# Editing a minibinder against a maleylpyruvate isomerase family enzyme

The target is a mycothiol-dependent enzyme of the maleylpyruvate isomerase family, from Flaviflexus.

Target sequence, possibly a single domain: MDFVTKERSDLISTFERIGPDAPTLCEGWDTEDLLRHMVTREIYPHITLAAKVPWNFSDAIREKNDHLETASFDELLDIYRKGPQKYSPLQVSALNRAFNTLEYVIHHEDIRRAQTPELGRVLDDEDQKAIWGSLKTTGQVSFAMAPVRIILRSPSMVSSPHSPPSVTRTP

Starting binder sequence: MEEEYRVKGVLRKNGRELASISRIVTGKISEFDLMEYKLIALMALLNALNDYLEENGEELSEDVEWEIEVTVEKLR

All structures and binding changes here are computed predictions, and none has been checked by experiment.

1. Asn47Tyr, Asn50Ser and Glu54Asp, all in the binder's helix, are together predicted to bind worse than the starting design. Originally, Asn47 and Asn50 hydrogen-bond to the target backbone at Ile43 and Tyr87 respectively, while Glu54 only grazes target Lys82. The variant has no reliable pose, so losing those bonds is only a possible cause. The start remains the running best.

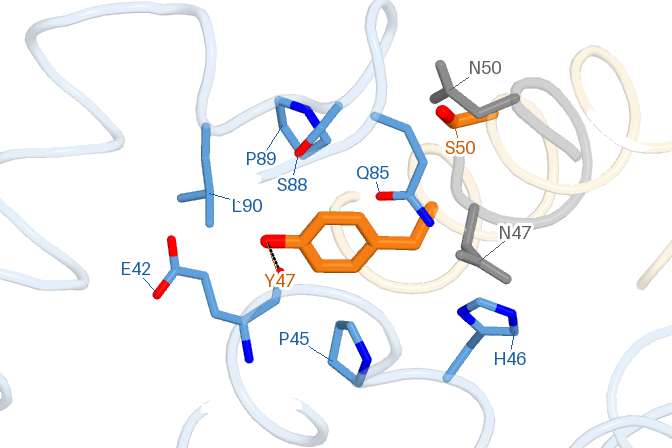
Asn47Tyr and Asn50Ser near target His46, Gln85 and Pro89, with old side chains gray, new ones orange and target residues blue. The close-ups each come from a single predicted structure, whose polar contacts are dashed; only those that persist from model to model count as bonds in the text.

2. Ser20Thr in the second strand and Glu62Lys in a loop are predicted to be damaging, and both are dropped. Ser20 uses its backbone to hydrogen-bond with target Ser58, whereas Glu62 hardly reaches target Pro147. The new design cannot be placed with confidence, and neither edit can be singled out.

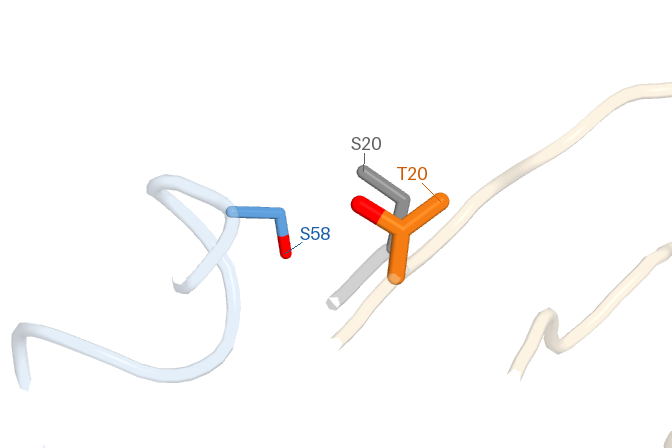
Ser20Thr beside target Ser58.

3. Phe32Arg, in the helix, is predicted to be tolerated, with binding about the same. Neither side chain keeps a steady contact with the target, which may be why trading a ring for a charge matters little. A salt bridge appears elsewhere, from binder Glu55 to target Lys64, but the running best stays.

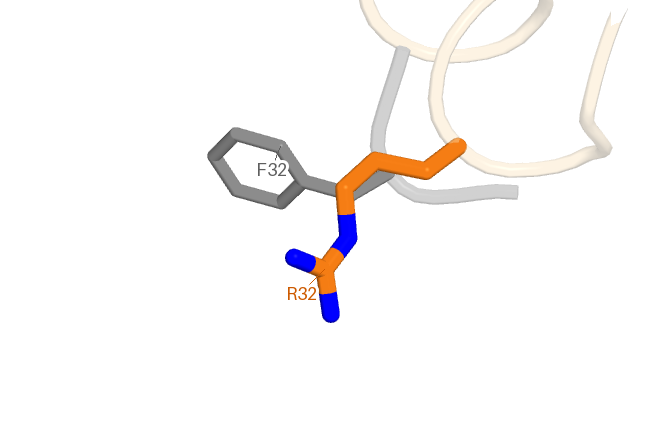
Phe32Arg, with no target residue near enough to draw.

4. Ile21Asp, Met43Ile and Trp66Glu give a design predicted to bind more weakly, and it is set aside. In the running best, Ile21 lies against target Trp55 and Phe57, Met43 against target Pro45, and third-strand Trp66 against target Val148. Placing carboxylates at hydrophobic contacts is plausibly costly, though there is no dependable pose to show it.

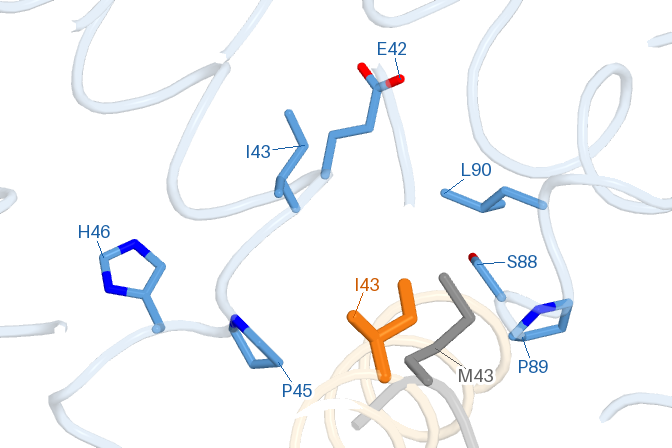
Met43Ile near target Pro45, His46 and Pro89.

5. Val7Ile in the first strand and Met43Gln in the helix leave predicted binding essentially unchanged. Each replacement keeps its predecessor's partner: Ile7 touches target Trp55, and Gln43 touches target Pro45. Glutamine's flexible stem can apparently stand in for methionine here. Neither edit is kept.

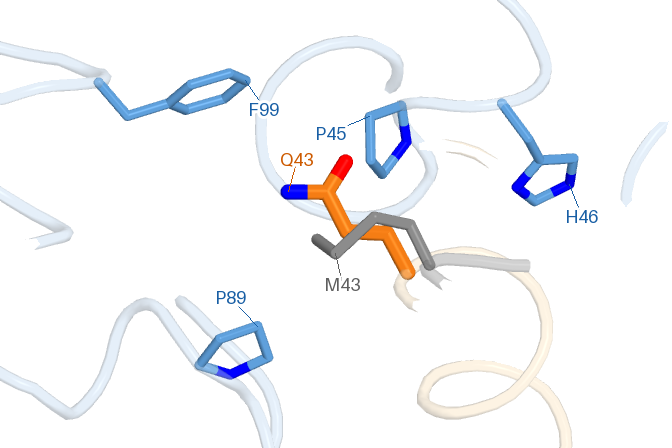
Met43Gln near target Pro45, His46, Pro89 and Phe99.

6. Arg23Ser, Ile40Leu and Asn47Asp come out about level by the score and are not adopted. Ser23 loses target Val53 but hydrogen-bonds to the backbone of neighboring Pro54. Leu40 trades target Trp55 for Pro45, and Asp47 swaps the bond to target Ile43 for a salt bridge with Lys64. Gains and losses may cancel.

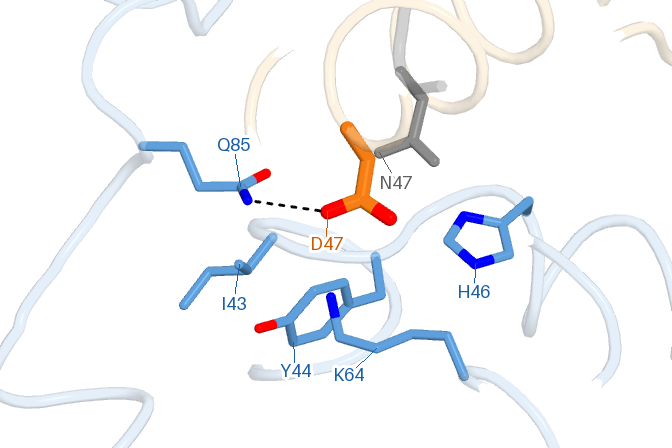
Asn47Asp among target Ile43, Tyr44, His46, Lys64 and Gln85.

7. Ser20Leu alone is predicted to bind worse and is discarded. Serine's hydrogen bonds to target Ser58 come from backbone atoms that leucine also has, yet no trustworthy pose emerges. Together with the threonine in design 2, this suggests that extra bulk here disturbs the backbone pairing.

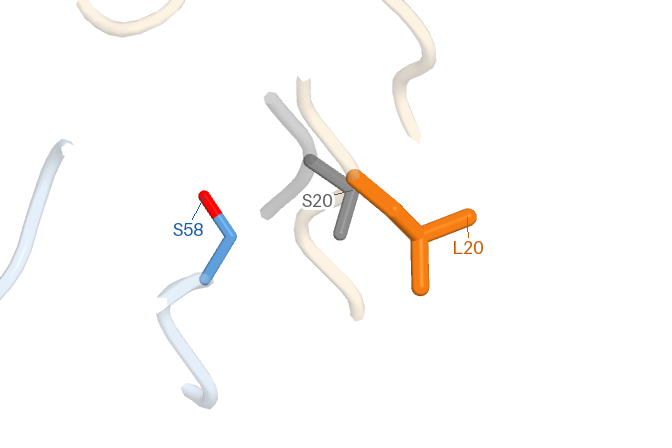
Ser20Leu beside target Ser58, with the variant laid onto the earlier design's pose.

8. Asn47Tyr and Asn50Ser, now without Glu54Asp, are inferior by the score and are dropped. The pair is thus enough to do harm. Tyrosine may crowd target Tyr44 and His46, or serine may fall short of the backbone of target Tyr87, but the pose is too uncertain to tell.

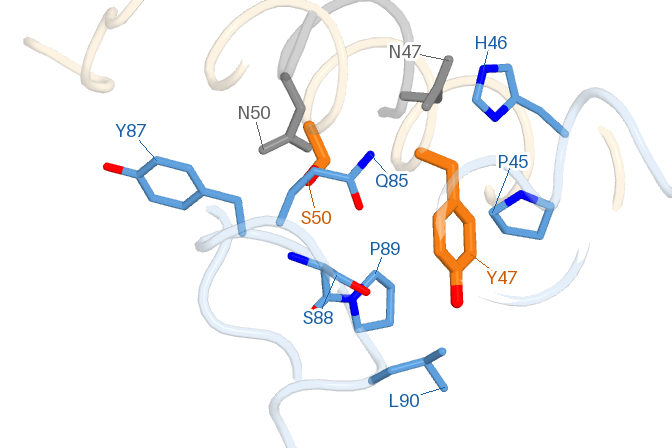
Asn47Tyr and Asn50Ser near target His46, Gln85 and Tyr87.

9. Asn47Val, with Ser61Ile in the loop, is predicted to bind better. Val47 gives up asparagine's hydrogen bonds but still rests against target Tyr44 and His46, whose rings may suit a compact nonpolar neighbor. Position 61 goes from brushing target Pro147 to no stable contact, and binder Glu55 gains a salt bridge with target Lys64. Neither edit is tested alone, and both enter the running best.

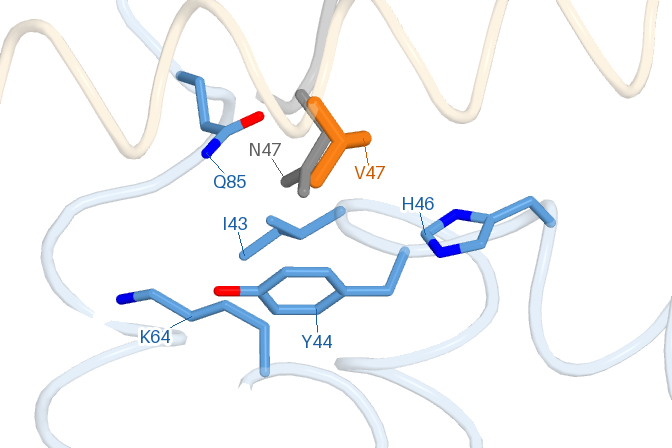
Asn47Val among target Ile43, Tyr44, His46, Lys64 and Gln85.

10. With Ile21Ala, Arg23Met and Phe32Arg, the binder is predicted to bind more tightly. On the second strand, Ala21 still meets target Trp55 and Phe57, and Met23 covers target Val53 and Trp55 without arginine's charge. Arg32 has no lasting partner. Binder Ala41 and Ala48 now reach target Trp55 and Ile61 respectively, perhaps reflecting a closer fit, although binder Val7 loses Trp55. The three edits carry forward as a group.

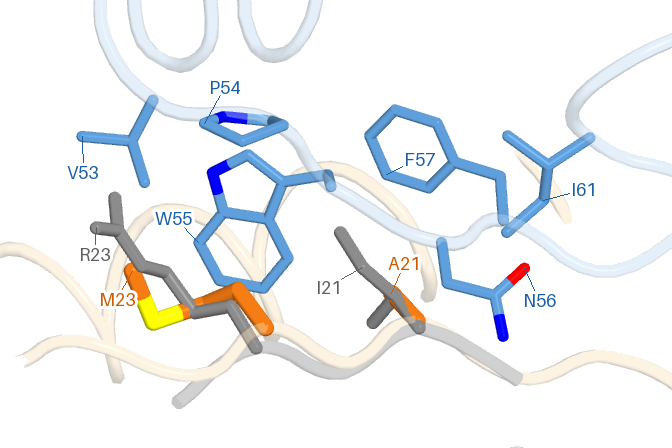
Ile21Ala and Arg23Met near target Val53, Trp55 and Phe57.

11. Ile24Thr, also on the second strand, is predicted to be advantageous and joins the running best. Threonine keeps the branched shape that strands favor while adding polarity. Neither residue steadily touches the target, however, so the contacts do not explain the gain.

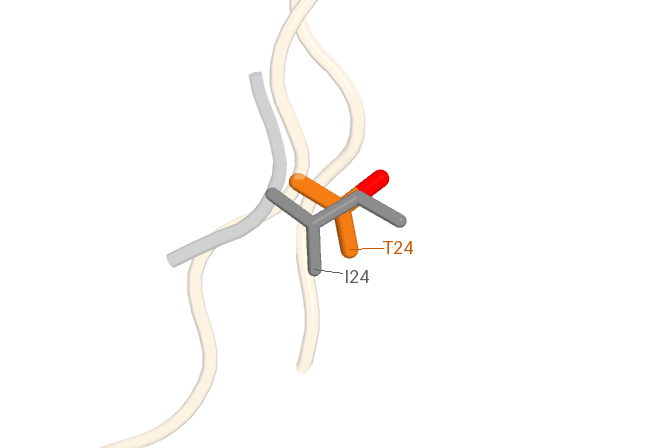
Ile24Thr, with no target residue close enough to show.

12. Met23Pro is predicted to bind far worse, so methionine stays. Met23 lies against target Val53 and Trp55, while the proline variant finds no convincing pose. Proline restricts the backbone and lacks an amide hydrogen, so it probably distorts the strand just where binder Ser22 pairs with target Asn56.

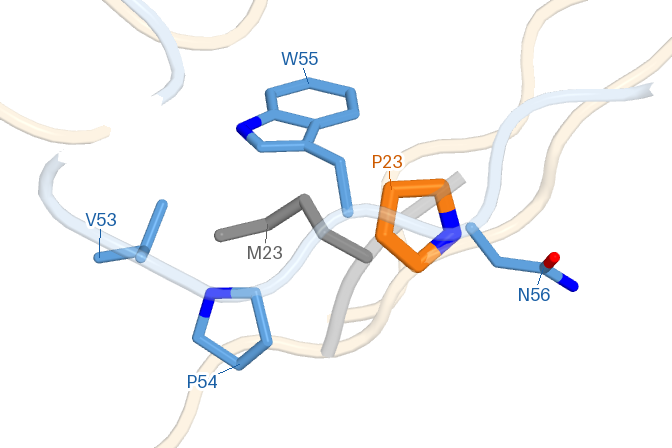
Met23Pro laid onto the earlier design's pose, near target Val53, Pro54, Trp55 and Asn56.

13. Leu42Trp in the helix and Glu69Arg in the third strand are superior by the score, giving a new running best. Previously, Leu42 touches target Ile150, while Glu69 touches target Ile151 and forms a salt bridge with Arg153. Neither replacement holds a steady contact, the pose shifts, and binder Glu67 loses its salt bridge with target Arg149. These losses leave the improvement unexplained.

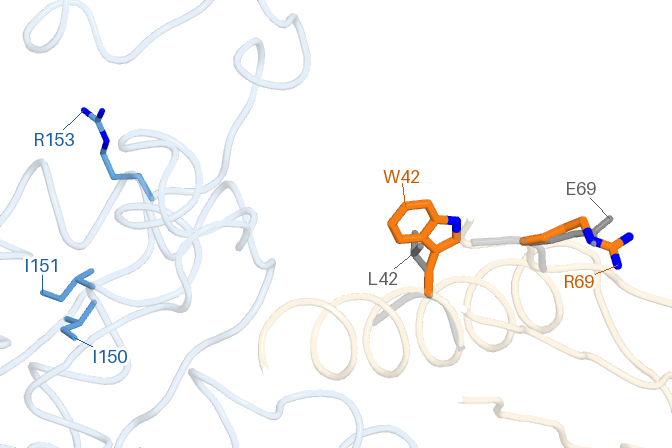
Leu42Trp and Glu69Arg with target Ile150, Ile151 and Arg153.

14. Ala19Gln, Ile40Met and Asn50Ile are predicted to be severely damaging, and none is kept. Gln19 adds a hydrogen bond to target Ser58, but Met40 loses target Ala50, and Ile50's side chain cannot hydrogen-bond to the backbone of target Tyr87. The salt bridge from binder Glu54 to target Lys82 also disappears. Losing these polar anchors may matter, though no edit is isolated.

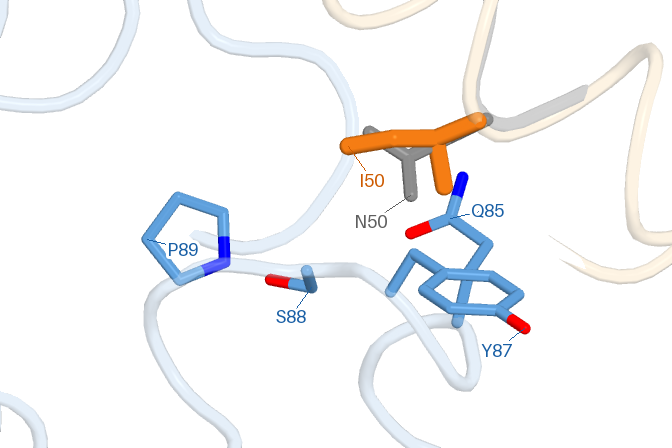
Asn50Ile near target Gln85, Tyr87 and Ser88, with the old binder laid onto the new pose.

15. Val47Asp is predicted to bind far more weakly, so valine remains. Asp47 still touches target Tyr44 and His46 and adds a hydrogen bond to Gln85. But the pose shifts, parting binder Met43 from target Leu49 and binder Glu55 from target Lys64. Partly burying a charge may cost more than the new bond repays. In design 6, aspartate has different companions and a salt bridge to Lys64, which could explain its tolerance there.

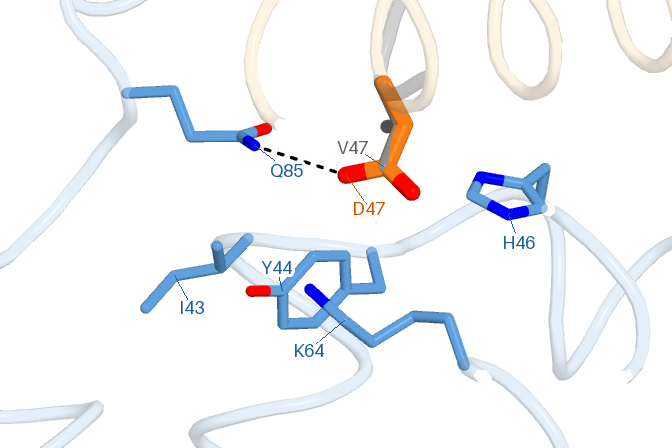
Val47Asp near target Tyr44, His46, Lys64 and Gln85, with the old binder laid onto the new pose.

Design 13 is the overall best, predicted to bind far better than the start through a confidently modelled interface. It carries Ile21Ala, Arg23Met, Ile24Thr, Phe32Arg, Leu42Trp, Asn47Val, Ser61Ile and Glu69Arg.

Final binder sequence: MEEEYRVKGVLRKNGRELASASMTVTGKISERDLMEYKLIAWMALLVALNDYLEENGEELIEDVEWEIRVTVEKLR

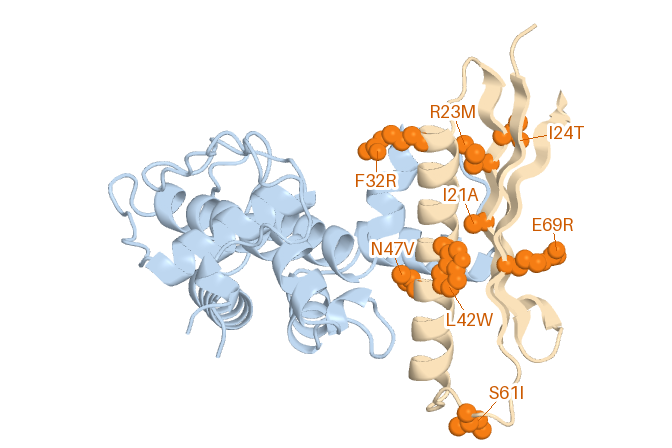
The final complex, with the target pale blue, the binder pale orange and side chains that differ from the start as orange spheres.

Against this target, the predictions favor an interface carried by a strand and a helix. On the strand, binder Ser20 and Ser22 pair with the backbone of target Ser58 and Asn56, while nonpolar Ala21 and Met23 cover target Val53, Trp55 and Phe57. On the helix, Ile40 and Met43 meet the target's hydrophobic patch around Leu49, and a compact, uncharged Val47 suits target Tyr44 and His46. Farther along, the favored contacts are polar: binder Asn50 bonds to the backbone of target Tyr87, and binder Glu54, Glu55 and Glu59 pair with target Lys82, Lys64 and Lys86 respectively.

The predictions argue most directly against leucine at binder position 20, proline at 23 and aspartate in place of Val47. Aspartate at 21, tyrosine at 47 and replacing Asn50 also look unfavorable, though that evidence comes only from combined edits.